The target is the bacterial Holliday junction resolvase RuvC.

Target sequence: MSTCPRPEGPSEHRAAKLVSIDPGLRHCGVALFDVPGGGSATLLAAGLPKNPEPQGGELSPSSWASMALAVRGWLQPRLGDESYQLIIEMPRVYAAAHQKGDQNDLIQLSGVVGMLGGYLPNVATRRSVHPRDWKGTLDADAFIERIKQRLDASEHLRVELPSSSALHHNVWDAIGIGLHALGRLTPRKVFPR

Starting minibinder sequence: SIDKMAKDIEHHIANFQMNVKEWLNMQKKDLKEITRAAKRGDDKDDVLEDLRELKKSVGFFKDGMEEILGKLEKMLDDLEEEIKRS

The predicted pose of the binder on its target:
Amino acid sequence: MSTCPRPEGPSEHRAAKLVSIDPGLRHCGVALFDVPGGGSATLLAAGLPKNPEPQGGELSPSSWASMALAVRGWLQPRLGDESYQLIIEMPRVYAAAHQKGDQNDLIQLSGVVGMLGGYLPNVATRRSVHPRDWKGTLDADAFIERIKQRLDASEHLRVELPSSSALHHNVWDAIGIGLHALGRLTPRKVFPR
Amino acid sequence: SIDKMAKDIEHHIANFQMNVKEWLNMQKKDLKEITRAAKRGDDKDDVLEDLRELKKSVGFFKDGMEEILGKLEKMLDDLEEEIKRS
Repeated sequence: MSTCPRPEGPSEHRAAKLVSIDPGLRHCGVALFDVPGGGSATLLAAGLPKNPEPQGGELSPSSWASMALAVRGWLQPRLGDESYQLIIEMPRVYAAAHQKGDQNDLIQLSGVVGMLGGYLPNVATRRSVHPRDWKGTLDADAFIERIKQRLDASEHLRVELPSSSALHHNVWDAIGIGLHALGRLTPRKVFPR
Repeated sequence: SIDKMAKDIEHHIANFQMNVKEWLNMQKKDLKEITRAAKRGDDKDDVLEDLRELKKSVGFFKDGMEEILGKLEKMLDDLEEEIKRS
């Protein structure tokens, strides 16, 4: 990357990529988008990398690192050395304290997010969002239905869902975070296409 | 490894089947709503535009199918080369 011009910059003539993540202890939802400067953004891939070394009860930095490395491994064949924007969902601290059950789960989630920040290479920009910022107040099923309606058929076919239906929402949430960041998740469409 | 490649191919096929089922269910839902709007006497131009969008979605599906089948073909080519090396 040259030091003089803004190569890889968002306003240059190059398409940018965007990665959105719904972090988790055992799985992370990940979505990858093509974000061309002059065109419509499109979903290129979405999936659910799995932590090969999950630890449920005890705080385990090696388990957090293992999760982050699995996300990196999922991204590598799809991005190579290309730079991208990174967006990660973060719980609100007061919402976690107000609502949340197990503080150890919050610590482990924060550990995973920290390891993602450290292990993911080539990040051009970093942002975080809170669930309230992108979901609003819709119930979970209605919100996932909106996400599905915002994808065209070729984008839908690129989604890699796990076999367990209980885990599908993690992938849809990662996609939703990305669609929100790209302005493709507006609430007012009757027949979104 | 041959076993790993075969497992990856199986996962690709299973994921494709799941996505096709989901997309077809969405199209059925859209078709029902288009049909209800037509029977209700909604504006014909709006109903026909919704039908046109459904037809366009089929075109996107065909393009996505070709992409996913191309990935499958590549995975099978890679498996073929691995068998030759063994």

Every structure and effect described here is computed rather than measured, and comes from comparing the predicted interfaces of the designs.

The first design carries N19H, which leaves predicted affinity about where it was. Asn19, on the binder's first helix, hydrogen bonds to the target's backbone at Leu157 and Val159 and rests against Leu157. Histidine bonds to the backbone at His156 and Val159 instead, and touches the target's His156, Leu157 and Leu161. It seems to do much the same job in a different way. The starting design remains the incumbent, the best so far and the base for the next swap.

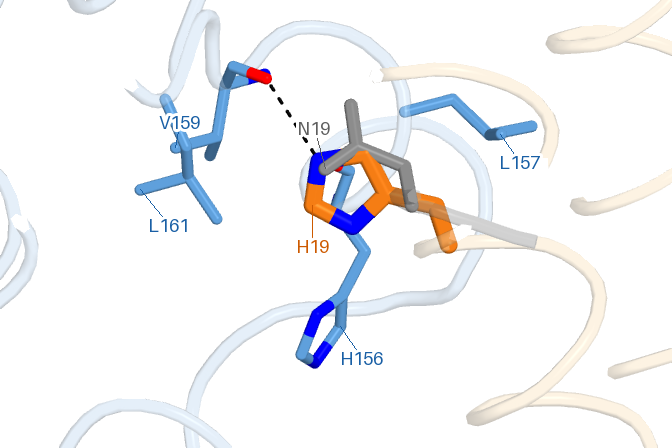
N19H beside target residues His156, Leu157, Val159 and Leu161, with the old side chain in gray, the new one in orange and the target's residues in blue. Dashes in these pictures mark polar contacts in a single prediction; the description keeps to bonds found in a majority of the models.

N15E, one turn earlier on the same helix, is predicted to impair binding severely. The binder's Asn15 hydrogen bonds to the target's backbone at Val159 and Leu161 and lies against Glu160 in the same loop. With glutamate, the binder can no longer be placed reliably, so the explanation has to come from the old contacts. An asparagine amide can both donate and accept hydrogen bonds, which suits an exposed backbone. Glutamate can only accept them, and its negative charge would probably be unwelcome next to Glu160. Asn15 stays.

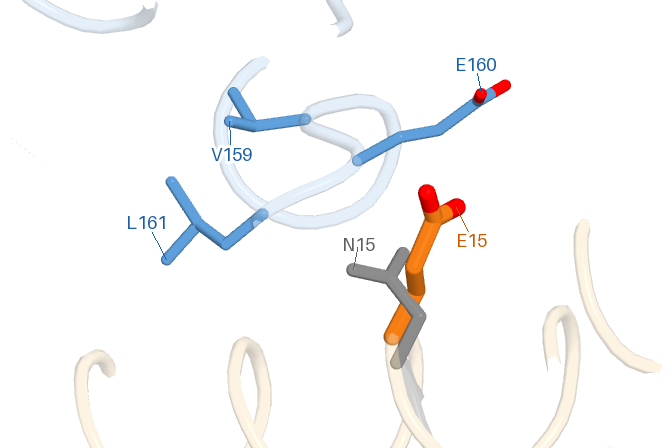
N15E overlaid on the incumbent's pose, with target residues Val159, Glu160 and Leu161.

With W23V, predicted affinity increases sharply. Tryptophan at this first-helix position leans on the target's Ala153, whereas valine meets His156, a turn further along the target's helix. A large side chain can bury more surface, but only if there is room for it. One plausible reading is that the tryptophan ring crowds this spot and valine lets the helices settle together. This design becomes the incumbent.

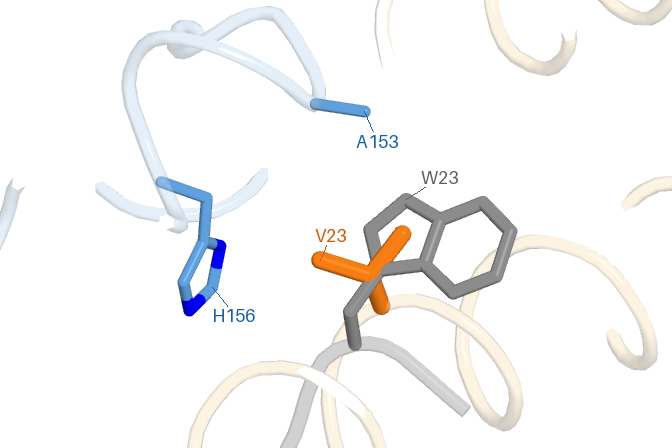
W23V with target residues Ala153 and His156.

On the binder's second helix, F60Q is predicted to be harmless, though it brings no gain. Phe60 lies against the target's Asp152 and Ala153, and glutamine keeps only the contact with Asp152. That suggests the aromatic ring and its contact with Ala153 matter little, and that a polar side chain serves about as well beside the aspartate. The incumbent keeps Phe60.

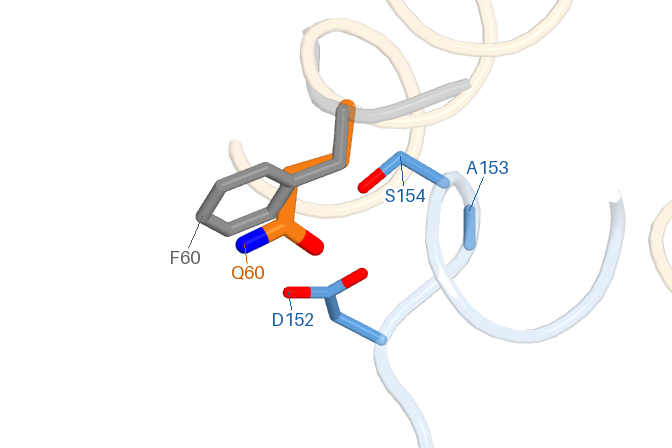
F60Q with target residues Asp152, Ala153 and Ser154.

The next design combines M18F/V23W, and predicted affinity decreases steeply. At binder position 18, phenylalanine touches the same target residues as methionine, Leu161 and His168. At position 23, the returning tryptophan trades the target's His156 for Ala153 again. Since this undoes a swap that brought a large predicted gain by itself, tryptophan is the likely cause of the drop. M18F is not tested alone, and neither swap is carried forward.

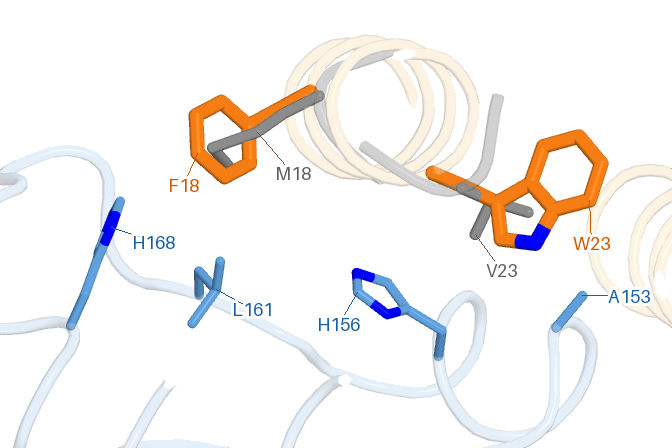
M18F/V23W with target residues Ala153, His156, Leu161 and His168.

I68Q is predicted to improve binding. Both isoleucine and glutamine at this second-helix position sit against the target's Leu157, so the contacts do not explain the gain. Perhaps glutamine suits a partly exposed site, where its carbon chain can touch the leucine while its amide faces water. The new incumbent carries Gln68 along with Val23.

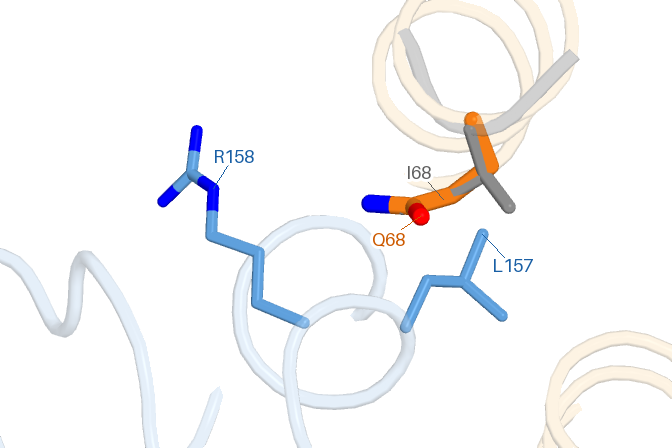
I68Q with target residues Leu157 and Arg158.

V20M makes no real difference to predicted binding. Val20, on the binder's first helix, only grazes the target's Leu157, and the longer methionine does no more than that. Nearby, the binder's Met18 picks up a contact with the target's His168, without evident benefit. Position 20 appears too peripheral for extra hydrophobic length to count, and the swap is set aside.

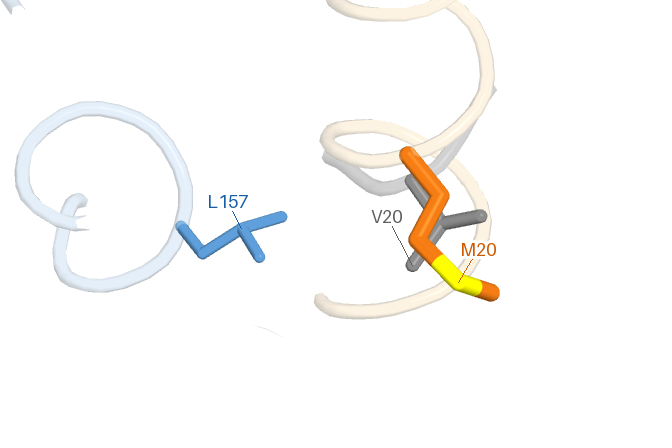
V20M with target residue Leu157.

Back at binder position 19, N19S is predicted to be very harmful. In the incumbent, Asn19 hydrogen bonds to the backbone of the target's His156 and Val159 and touches Leu157. Serine keeps the Leu157 contact but loses the hydrogen bonds, and a new contact between the binder's Met26 and the target's His156 does not make up the difference. Given that histidine is tolerated here, serine may simply be too short to span the gap to the target. The incumbent is unchanged.

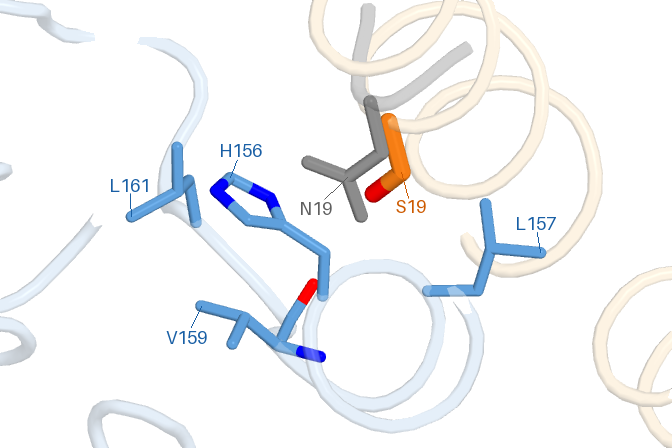
N19S with target residues His156, Leu157, Val159 and Leu161.

Predicted affinity increases with the pair N19L/D50N. Leucine cannot make asparagine's side-chain hydrogen bonds, but it is similar in size and nestles against the target's His156, Leu157 and Val159. On the binder's second helix, Asp50 has no consistent partner, while the neutral Asn50 reaches the target's Val190 and Phe191. Losing a charge could make it easier to approach those hydrophobic residues.

Other binder residues adjust too. His11 gains a hydrogen bond to the backbone of the target's Leu161, Met18 touches the target's His168, and Glu22 turns a simple contact with the target's His156 into a hydrogen bond. Neither swap is tested alone, so the credit cannot be divided, but side-chain hydrogen bonds at position 19 look dispensable in this setting. Both swaps join the incumbent.

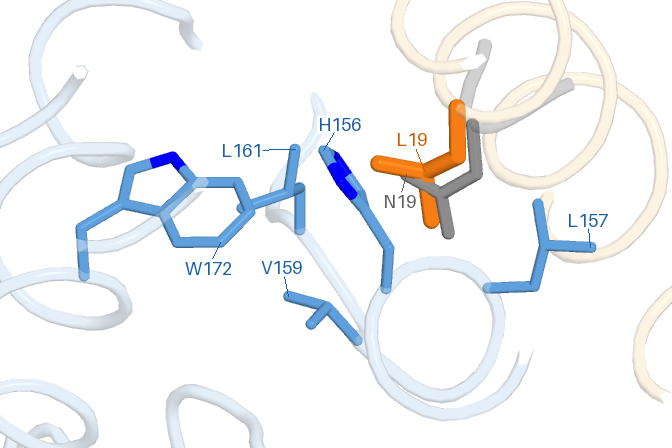
N19L with target residues His156, Leu157, Val159, Leu161 and Trp172.

E22F/E49D is predicted to impair binding greatly. Glu22, on the binder's first helix, forms a salt bridge with the target's Lys148 and a hydrogen bond with His156, while Glu49, on the second, only brushes the target's Val190. The variant yields no trustworthy model of the complex. Phenylalanine can supply neither of Glu22's polar interactions, which makes it the more natural suspect, although shortening Glu49 may also contribute. Both glutamates are retained.

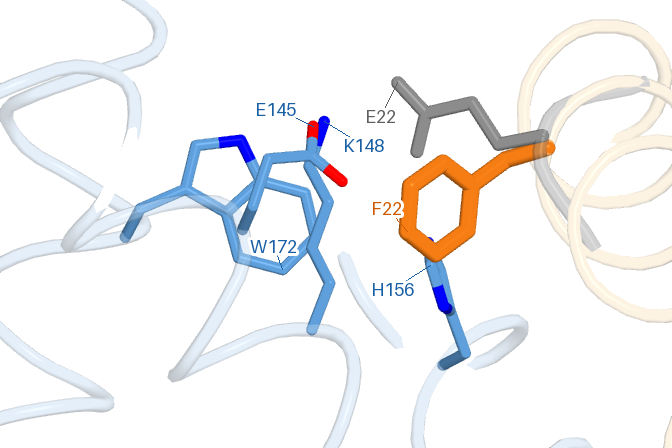
E22F overlaid on the incumbent's pose, with target residues Glu145, Lys148, His156 and Trp172.

Two second-helix swaps, E53D/F61H, bring a large decrease in predicted affinity. The binder's Glu53 has only a glancing contact with the target's Phe191, whereas Phe61 covers the target's Ala153 and Leu157. The variant's position on the target is too uncertain to read new contacts from. Histidine is smaller and more polar than phenylalanine and may be a poor match for that hydrophobic patch, but its effect cannot be separated from that of E53D. The incumbent stands.

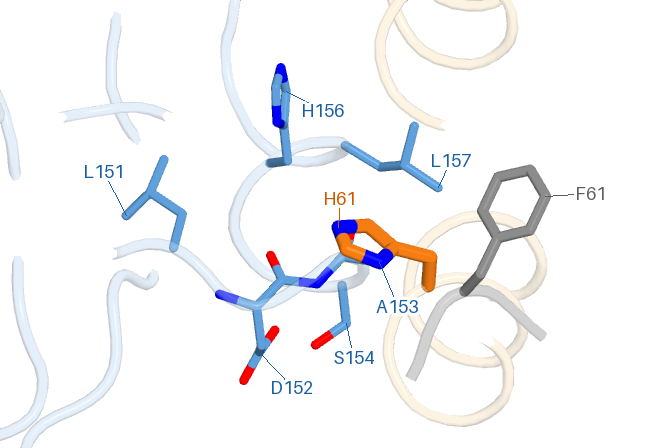
F61H overlaid on the incumbent's pose, with target residues Leu151, Asp152, Ala153, Ser154, His156 and Leu157.

Further along the second helix, E67Y is predicted to be harmful. The binder's Glu67 lies alongside the target's Arg158 and forms a salt bridge with it. Tyrosine preserves the contact but not the charge pairing. Elsewhere, the binder's His11 and Phe60 gain contacts with the target's Ser163 and Ser154, respectively, while its Asp30 and Asn50 lose theirs with Phe191 and Val190. The missing salt bridge is the simplest explanation, though these wider shifts could play a part. Glu67 is kept.

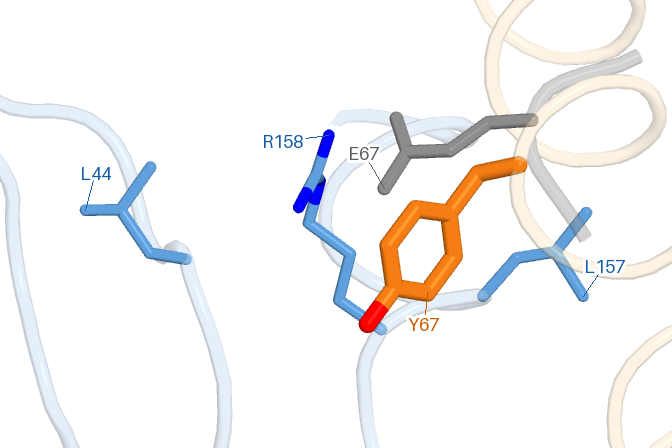
E67Y with target residues Leu44, Leu157 and Arg158.

Predicted affinity holds roughly steady with M18K. Like methionine, lysine at this first-helix position touches the target's Leu161 and His168, and the neighboring binder residue Leu19 now reaches Leu161 as well. Lysine has a long hydrocarbon stem beneath its charged tip, which can probably stand in for methionine. With no clear advantage, the swap is not adopted.

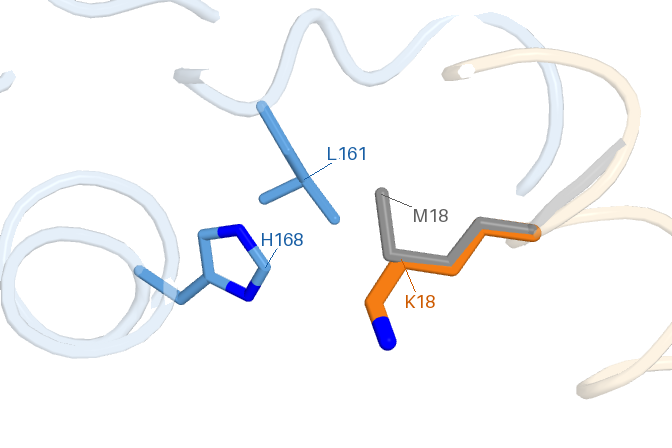
M18K with target residues Leu161 and His168.

K71E is predicted to impair binding heavily. Lys71, on the binder's second helix, makes only marginal contact with the target's Glu160, yet the glutamate variant has no dependable placement on the target. Direct contact hardly accounts for so large an effect. Charges act over a distance, however, and the swap may turn an attraction to Glu160 into a repulsion, echoing N15E. The incumbent retains Lys71.

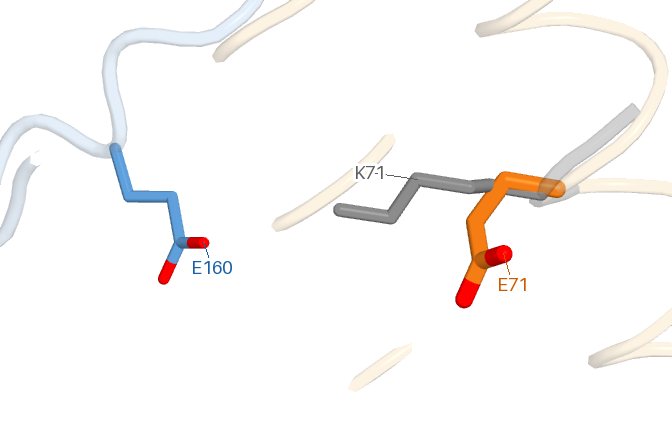
K71E overlaid on the incumbent's pose, with target residue Glu160.

With L19V/Q68K, predicted affinity decreases by a wide margin. Valine at binder position 19 still touches the target's Leu157 and adds Leu161, but gives up His156 and Val159. Lysine at position 68 keeps glutamine's contact with the target's Leu157 and adds a hydrogen bond to its backbone. Meanwhile, the binder's His11 loses its hydrogen bond to the target's Leu161, and its Asp30 and Glu67 no longer press against the target's Phe191 and Arg158. Too short a side chain at position 19 would fit the serine result, but a new positive charge near Arg158 could also be responsible. Neither swap is kept.

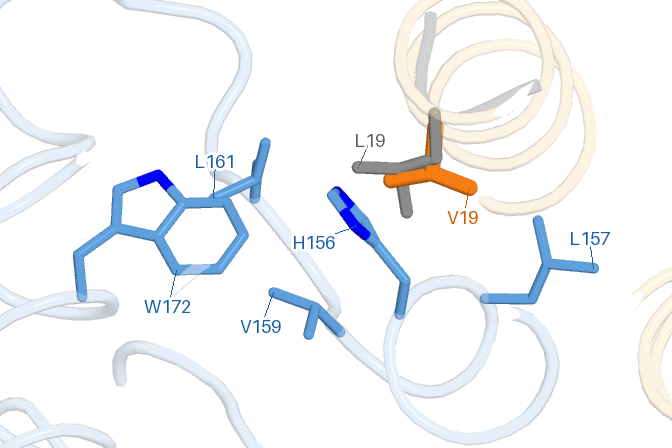
L19V with target residues His156, Leu157, Val159, Leu161 and Trp172.

The best design overall therefore carries N19L/W23V/D50N/I68Q, and it is predicted to bind far better than the starting design, with a confidently modelled interface.

Final sequence: SIDKMAKDIEHHIANFQMLVKEVLNMQKKDLKEITRAAKRGDDKDDVLENLRELKKSVGFFKDGMEEQLGKLEKMLDDLEEEIKRS

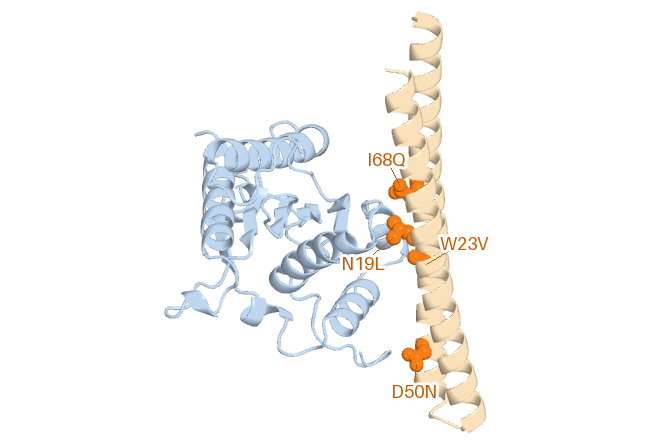
The whole final complex, with the target in pale blue, the binder in pale orange and the side chains that differ from the start as orange spheres.

For this site on RuvC, the predictions favor a binder that surrounds the target's Leu157 with mostly hydrophobic side chains. Here those are the binder's Phe16, Leu19, Phe61 and Met65, joined by position 68, where glutamine is preferred to isoleucine. Size appears to matter along the first helix. Position 19 seems to need the reach of leucine, asparagine or histidine, while position 23 does much better with a compact valine against the target's His156.

Around that core, the predictions favor well-matched polar groups. The binder's Asn15 and His11 hydrogen bond to the backbone of the target loop running from Val159 to Leu161, and its Glu22 and Glu67 pair with the target's Lys148 and Arg158. A neutral asparagine at binder position 50 extends the interface to the target's Val190 and Phe191, although its benefit is seen only together with Leu19. Binder positions 18, 20 and 60 are more forgiving, accepting lysine, methionine and glutamine, respectively.

The predictions argue against a negative charge at binder position 15 or 71, both near the target's Glu160, as well as tryptophan at 23, a very short side chain at 19 and loss of the acid at 67. Replacing the binder's Glu22 with an aromatic residue or its Phe61 with a polar one also looks risky, though that evidence comes only from paired swaps.